# Mutational analysis of a minibinder against PsbP domain-containing protein 7

The target is the chloroplastic PsbP domain-containing protein 7 of Arabidopsis thaliana.

Target sequence: AEEFSPLVEKFNRRLLLGVGSSSVLAIGANFGGTTSFILGLSPGIGRNLKLDVIYPIGGYSRCIDTVEGFEFIYPATWVGDQTLLYRAAEKSERENSLDLPPARNSRRKNVNEPVVAFGPPGSTGELNVSVIVSPVSPSFSIEAFGGPKEVGEAIVRTVTGSGQRADLKGTLLESSIRQDSERNLKYYELEFKVESPLFRRHNVAVCCAHSGRLYTLNAQAPESAWSEVKSEIYTTAKSFNIIS

Starting binder sequence: MKTQKEQVEELFQANMDKLEEIDRTGKGSFEQQKQLIINLIAANFIFQSGFKVSMERFRDDFMKVINEN

Predicted structure:
């Protein structure tokens, strides 16, 4: 059986895949040393060194995925899921430089696997952020089907099995739409809880459809940790942007 | 024996295929299309969350929308 605790095993190695032309710039590292080092070595970068940003300001790192076209920030102490980062880097290299045929069959079997995921070192897998990018019709549109409350309630009902006898109880806590007028995009932002006898999970999620892709970000925490991490979870989710 | 992940992937693909069929043929109600889109988003959240769900009920919900006329 597959364990969701693989995040614990993967996070024991703080691997950074900060590749410049790579489509995945998931630099999950604490940039305090590296960023300051780079800024100190280059005369062109040094114009702001007077403030000496040795510590990452705000305590966040940025994930940029130029192949799938999104970005977000996440707590600087969180580490990336190395398996997912290697897969994304391999995909980008294949698309840009090799005669290899497209991996269509593999992509179909992995359509729901996150393209990136980040979480605290040693996490049990309940506290993390991840992004799934699903290929959809170019005409796919979430906003055509209702406002954020109606759509959010429908999503939560479906996630929990919508039946009267479901093992899960879902509660939509907040819903809203964030507009990016520059790109004419609408992001559905949802906050909801899912509860069962075995767990209580708090979720802050963002959905957006753009150019044949359905983007789904979920930032989650066990309810027992929520009061301690909620500002980080909100900041992470609200920072999600399409960049393509 | 199929895992929850594998079953959800199958259901996602089945609902996506139906949505593409509706787009191609023009035959599908507004409510059917809406529920298909909701199902796709919900499946992604199940993947991301790792929630253990009742696969019997989850499958029934996803297949019901495909079998509407």
């Amino acid at each position: 059986a597959e364990e969701f605790s693989p995040l614990v095993e993967k996070f024991n190695r703080r691997l950074l895949l900060g590749v410049g032309s790579s489509s995945v710039l998931a630099i999950g590292a604490n940039f305090g040393g590296t960023t300051s080092f780079i800024l100190g070595l280059s005369p062109g970068i040094g114009r702001n060194l007077k403030l000496d940003v040795i510590y990452p300001i705000g305590g966040y790192s940025r994930c940029i995925d130029t192949v799938e076209g999104f970005e977000f920030i996440y707590p600087a102490t969180w580490v990336g899921d190395q398996t997912l980062l290697y897969r994304a880097a391999e995909k980008s290299e294949r698309e840009n430089s090799l005669d290899l045929p497209p991996a269509r069959n593999s992509r179909r079997k992995n359509v729901n696997e996150p393209v990136v995921a980040f979480g605290p070192p040693g996490s049990t897998g309940e506290l993390n952020v991840s992004v799934i990018v699903s290929p959809v019709s170019p005409s796919f549109s979430i906003e055509a089907f209702g406002g954020p409350k109606e759509v959010g309630e429908a999503i939560v009902r479906t996630v929990t099995g919508s039946g009267q006898r479901a093992d899960l109880k879902g509660t939509l806590l907040e819903s809203s739409i964030r507009q990016d007028s520059e790109r004419n995009l609408k992001y559905y932002e949802l906050e909801f809880k899912v509860e069962s006898p075995l767990f209580r999970r708090h979720n802050v999620a963002v959905c957006c459809a753009h150019s044949g892709r359905l983007y789904t970000l979920n930032a989650q925490a066990p309810e027992s940790a929520w009061s301690e991490v909620k500002s980080e979870i909100y900041t992470t989710a609200k920072s999600f942007n399409i960049i393509s | 024996m199929k895992t929850q992940k594998e079953q959800v992937e199958e259901l996602f693909q089945a609902n996506m295929d139906k949505l593409e069929e509706i787009d191609r043929t023009g035959k599908g109600s507004f409510e059917q299309q809406k529920q298909l889109i909701i199902n796709l988003i919900a499946a992604n959240f199940i993947f991301q969350s790792g929630f253990k769900v009742s696969m019997e009920r989850f499958r029934d919900d996803f297949m019901k929308v495909i079998n509407e006329n």

All structures and outcomes described here are computed predictions, and none has been measured experimentally.

## 1. D23Y and K34I

Adding D23Y and K34I to the binder is predicted to weaken binding. In helix 1, Y23 trades a hydrogen bond to target S139 for packing against S137, S139 and F140. In helix 2, I34 still touches target F145 but loses lysine's bond to that residue's backbone and its salt bridge with E150. The added packing may not repay these polar losses. The starting design remains the parent.

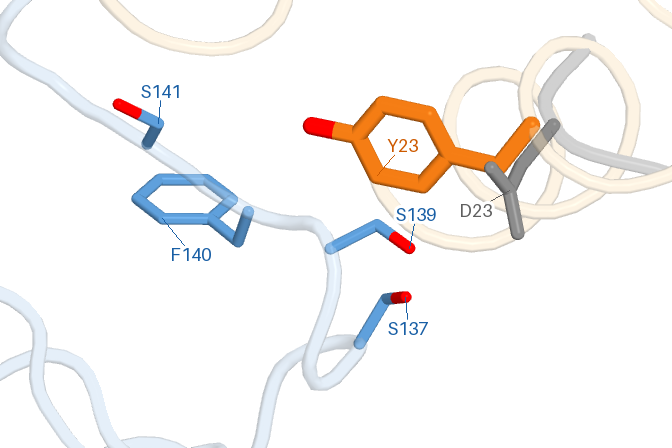
D23Y beside target S137, S139 and F140, with the old side chain gray, the new one orange and target residues blue. These views use one predicted model apiece and draw its polar contacts as dashes; the discussion ignores those that don't recur across predictions.

## 2. N39Q and Q48W

After N39Q and Q48W in helix 2, predicted binding deteriorates sharply, and the binder cannot be placed reliably. Binder N39 only grazes target T158, whereas Q48 hydrogen-bonds to the backbone of target strand residues S130 and T216. Tryptophan may be too bulky there, although neither mutation is tested alone.

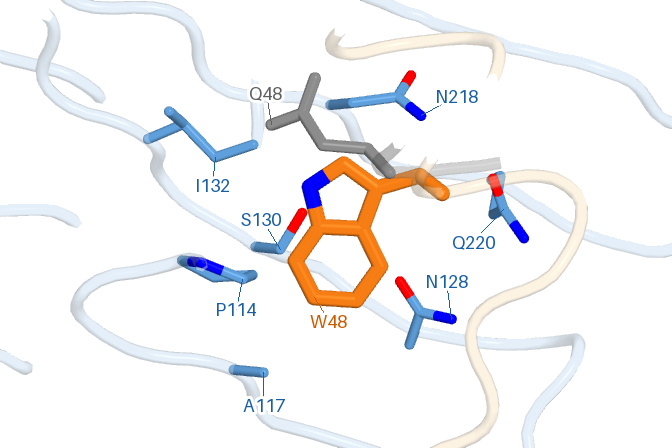
Q48W with target S130, I132, N218 and Q220.

## 3. F12Q and S54D

Once F12Q and S54D are in the sequence, affinity is expected to be higher, and this variant becomes the parent. In helix 1, Q12 keeps phenylalanine's contacts with target V111 and N112 but leaves S134, which binder L40 now touches. Loop residue D54 makes no persistent contact, while binder S49 gains a hydrogen bond to target N203. These small rearrangements do not clearly explain the gain.

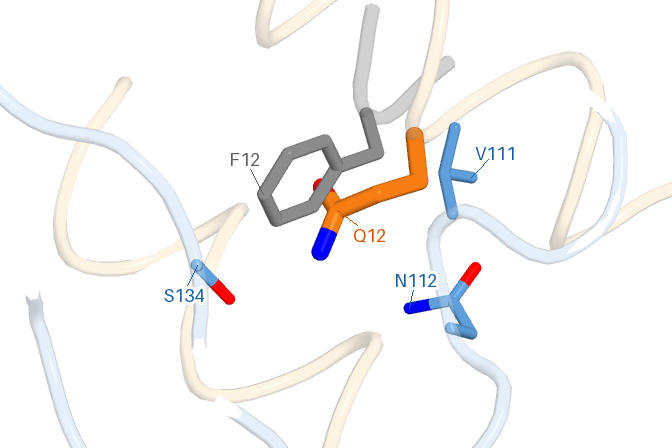
F12Q with target V111, N112 and S134.

## 4. Q13R and Q48S

Adding Q13R and Q48S should leave modelled binding about the same, so the parent stays. Helix 1 residue 13 moves from target R108 to V111 and the K109 backbone. The short S48 gives up bonds to target S130 and T216 but forms one to N218. The new contacts may offset the losses.

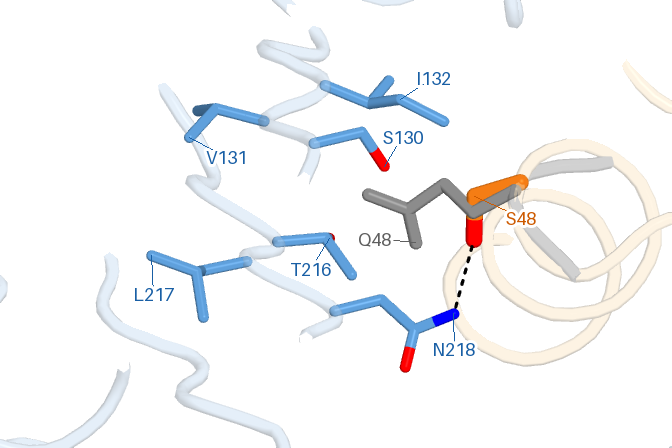
Q48S with target S130, T216 and N218.

## 5. N44Q and Q48M

Computed binding after N44Q and Q48M deteriorates. In helix 2, N44 hydrogen-bonds to target N112, S134 and T216; the longer glutamine keeps only S134 of these and reaches the V111 backbone. M48 packs against target S130 and T216 without glutamine's side-chain hydrogen bonds. Both positions thus stop bonding to T216, a plausible cost.

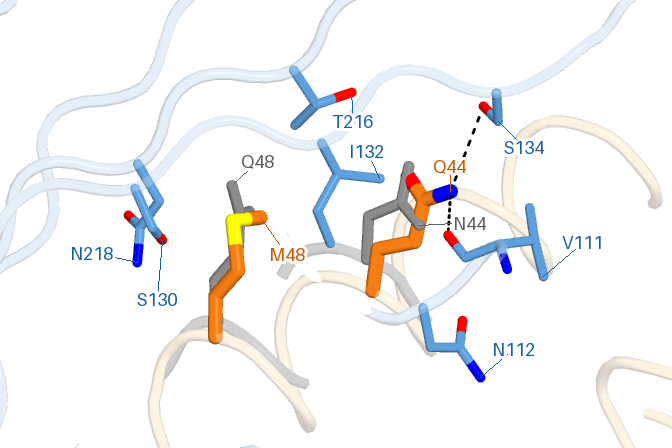
N44Q and Q48M with target V111, S130, S134 and T216.

## 6. F45L and Q48M

With F45L and Q48M in place, predicted affinity is higher, and both are carried forward. In helix 2, L45 retains target F192, T216 and N218 while releasing I155 and A205. M48 lies along target strand residues S130 to I132. Since Q48M also appears in step 5, an easier fit of the smaller leucine is a reasonable but unproven explanation.

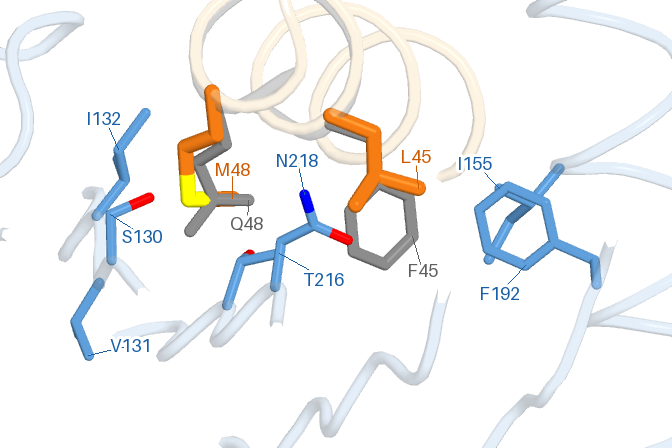
F45L and Q48M with target I132, F192, T216 and N218.

## 7. T3Q, Q33V, I41W and G50T

Adding T3Q, Q33V, I41W and G50T is expected to make binding much weaker. In helix 2, I41 sits against target I155, C207 and L214; tryptophan loses L214 and reaches F145 and C208, and the binder shifts. Binder Q3, V33 and T50 touch target Q164, F140 and F199, respectively. Crowding at position 41 could drive the shift, but the other mutations may contribute.

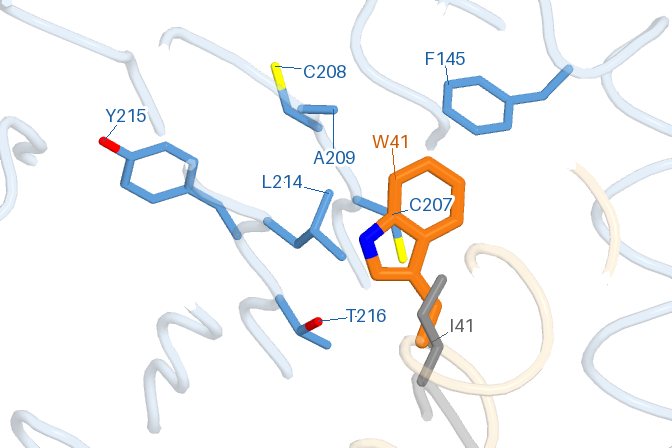
I41W with target F145, C207, C208 and L214.

## 8. M48L and K52D

Predicted binding after M48L and K52D remains comparable, and neither is kept. L48 preserves methionine's packing and adds target P114, suggesting that either aliphatic shape fits. Binder loop residue 52 only skims target L168 and F199 with either charge.

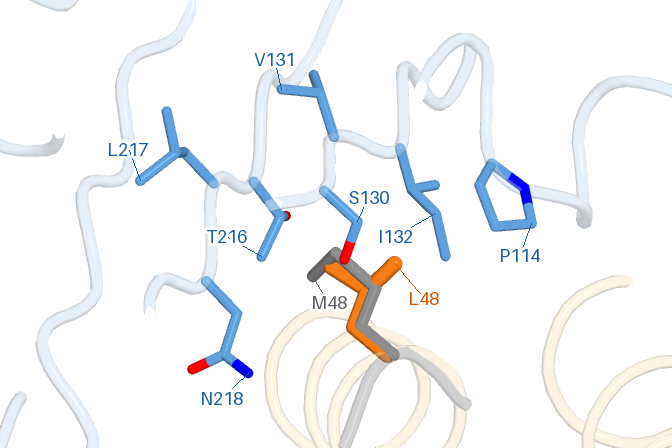
M48L with target P114, S130, I132 and T216.

## 9. E9A and M48Q

Once E9A and M48Q are introduced, computed affinity is essentially unchanged, and the parent stays. Helix 1 residue 9 remains marginal to target N110 and N112. Q48 recovers its hydrogen bonds to target S130 and T216, which appear to serve about as well as methionine's packing. This also points toward L45 as the source of the gain in step 6.

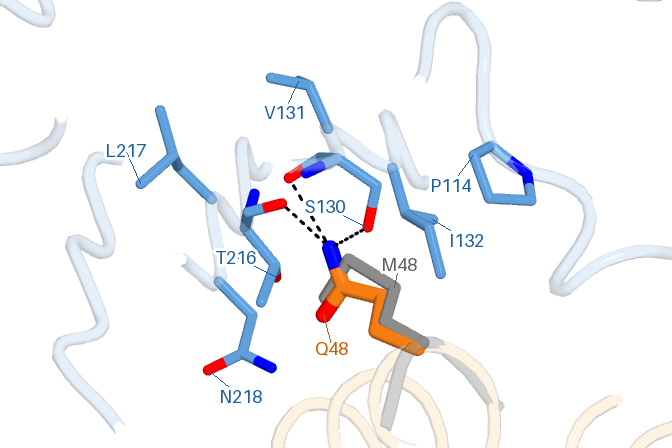
M48Q with target S130, I132, T216 and N218.

## 10. E9Q and N44Q

Adding E9Q and N44Q should make little difference to predicted binding, and neither is retained. Q9 gains hydrogen bonds to target E113 and the K109 backbone. Unlike in step 5, Q44 keeps its bonds to both target S134 and T216, which may explain why the longer amide is tolerated here.

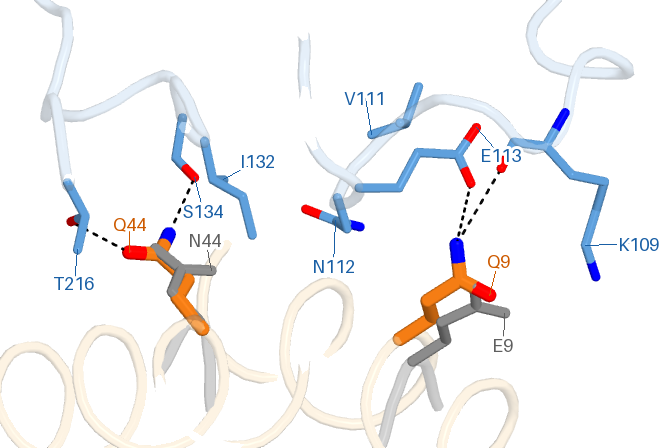
E9Q and N44Q with target K109, E113, S134 and T216.

## 11. A42S and L45Q

After A42S and L45Q, modelled binding deteriorates greatly, with no dependable bound arrangement. In the parent, A42 rests on target T158, and L45 on F192, T216 and N218. Both mutations make this face of helix 2 more polar, and burying those groups probably costs more in lost hydration than the site returns.

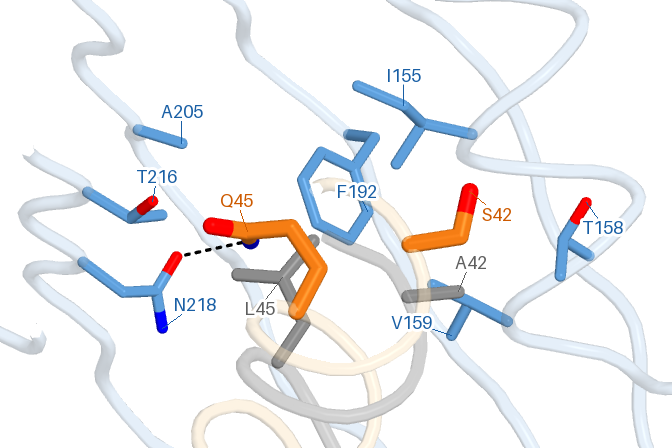
A42S and L45Q with target T158, F192, T216 and N218.

## 12. Q12M and N39A

With Q12M and N39A in the sequence, affinity is predicted to be lower. M12 still touches target N112, and A39, like asparagine, hardly meets T158, so the local contacts do not explain the decline. Elsewhere, binder Q35, F47 and F51 lose contacts with target T158, N112 and R201, respectively.

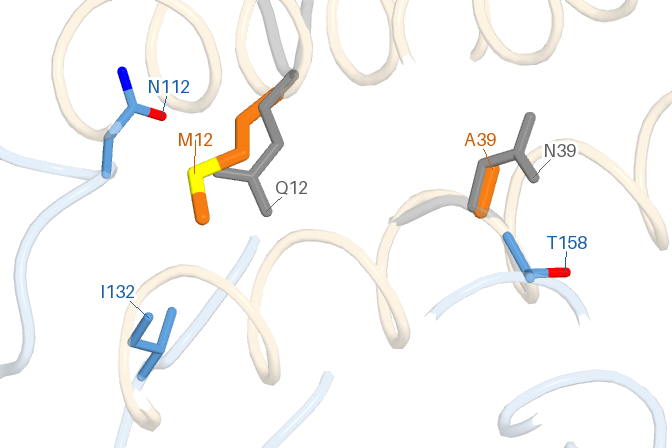
Q12M and N39A with target N112, I132 and T158.

## 13. T3L and F51W

Adding T3L and F51W is expected to leave binding similar, so the parent stays. Binder residue 3 has no lasting contact in either form. Loop residue W51 covers the same target patch as phenylalanine (V159, F192, V194, F199 and R201) and adds N203. This site seems to accept a larger ring without rewarding it.

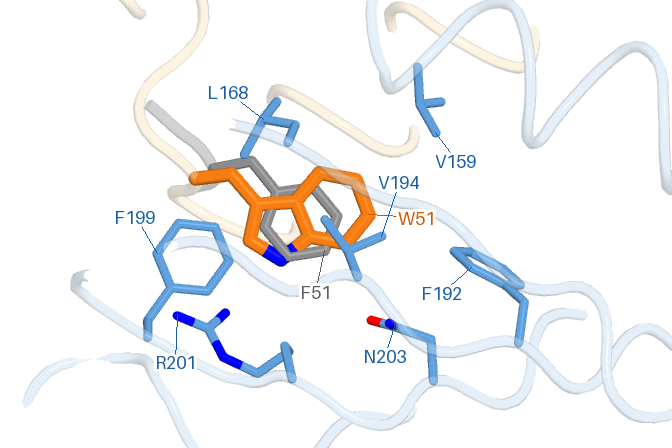
F51W with target V159, F192, F199 and N203.

## 14. F47Y and K52P

Computed binding after F47Y and K52P remains comparable, and the pair is set aside. In helix 2, Y47 keeps target P114 and exchanges N112 for E113 and I132, with no hydrogen bond from its hydroxyl to the target. P52 settles against target F199, but binder F51 loses target R201, so gains and losses may cancel.

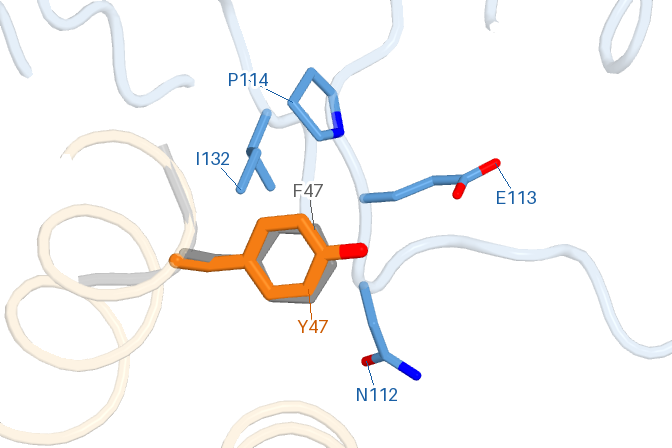
F47Y with target N112, E113, P114 and I132.

## 15. Q32T, N44Q, F47Y and D60E

Once Q32T, N44Q, F47Y and D60E are present, predicted affinity is lower. Q44 again exchanges target T216 for the V111 backbone, and in helix 3, E60 loses aspartate's salt bridge with target R165. Y47 bonds to target N110, while binder residue 32 stays unengaged. Lengthening the side chains at 44 and 60 may misplace their polar groups.

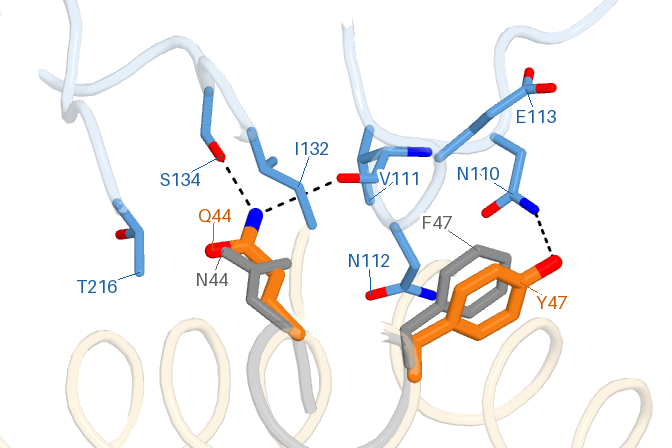
N44Q and F47Y with target N110, V111, S134 and T216.

## 16. E9A, F47Y, M48Q and F62M

Adding E9A, F47Y, M48Q and F62M is predicted to make binding slightly tighter, and all four enter the parent. A9 and Y47 both rest against target N110, with the tyrosine also hydrogen-bonding to it and covering N112 to P114. Q48 regains its bonds to target S130 and T216, and M62 in helix 3 makes no stable contact. Given the neutral steps 9 and 14, the small gain may depend on the combination.

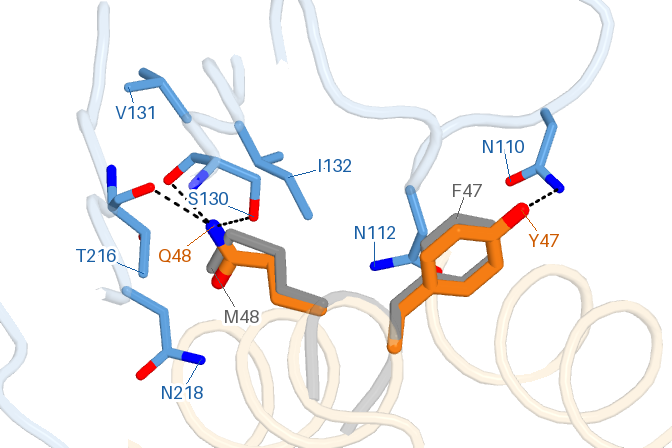
F47Y and M48Q with target N110, N112, S130 and T216.

## 17. Q33M, K34L, Y47H and S49Y

Modelled binding after Q33M, K34L, Y47H and S49Y, all in helix 2, deteriorates sharply. M33 leaves target F145, and L34 loses the E150 salt bridge and F145 backbone bond, echoing step 1. H47 gives up target N110 for a bond to the N112 backbone. Y49 adds contacts with target F192, N203 and N218, which apparently cannot compensate. No single cause is isolated.

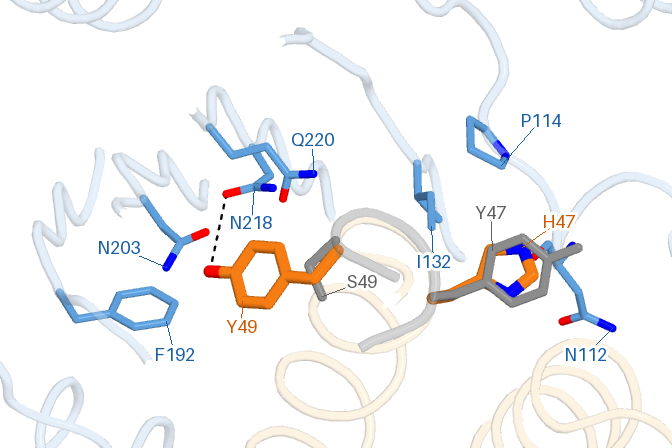
Y47H and S49Y with target N112, F192, N203 and N218.

## 18. N44Q and R57E

With N44Q and R57E in place, affinity is expected to be lower. Q44 once more loses target T216. In helix 3, R57 forms a salt bridge with target D167 and bonds to the T158 and V159 backbone; E57 instead bonds to the S162 and G163 backbone. The charge reversal probably adds to the cost at position 44.

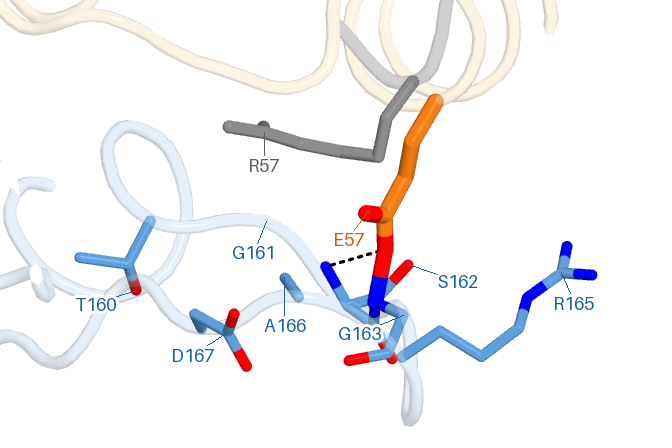
R57E with target S162, G163, R165 and D167.

## Final design and target preferences

The best design is that of step 16, predicted to bind far better than the start. It carries E9A, F12Q, F45L, F47Y, S54D and F62M, with glutamine restored at position 48.

Final binder sequence: MKTQKEQVAELQQANMDKLEEIDRTGKGSFEQQKQLIINLIAANLIYQSGFKVDMERFRDDMMKVINEN

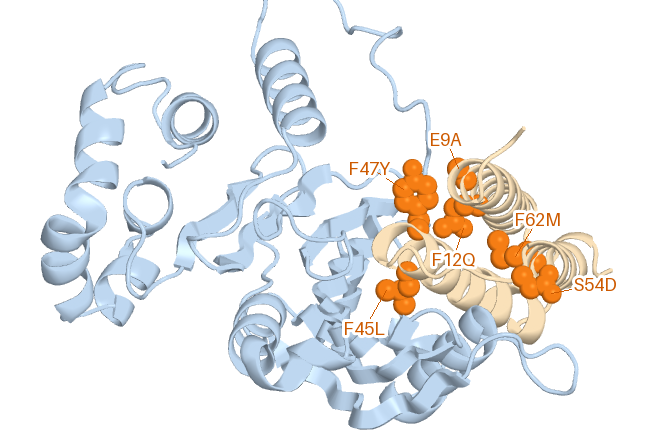
The final complex, with the target pale blue, the binder pale orange and side chains that differ from the start as orange spheres.

The predictions favor a helix 2 face of modestly sized nonpolar residues (I37, I38, I41, A42, L45 and I46) against the target surface spanning F145, I155, V159 and F192. An aromatic residue at binder position 51 extends this packing, and tyrosine at 47 can engage the target's N110 loop. Position 48 accepts glutamine, methionine, leucine or serine in the combinations tried.

Around this core, they favor polar groups of matched length and charge: binder N44 bonded to target S134 and T216, and binder K34, R57 and D60 paired with target E150, D167 and R165, respectively. They disfavor tryptophan at 41 or 48, polar residues at 42 and 45 together, aliphatic replacements for K34, glutamate at 57, and glutamine at 44 when it loses T216. Because every step combines mutations, these position-specific preferences remain inferences.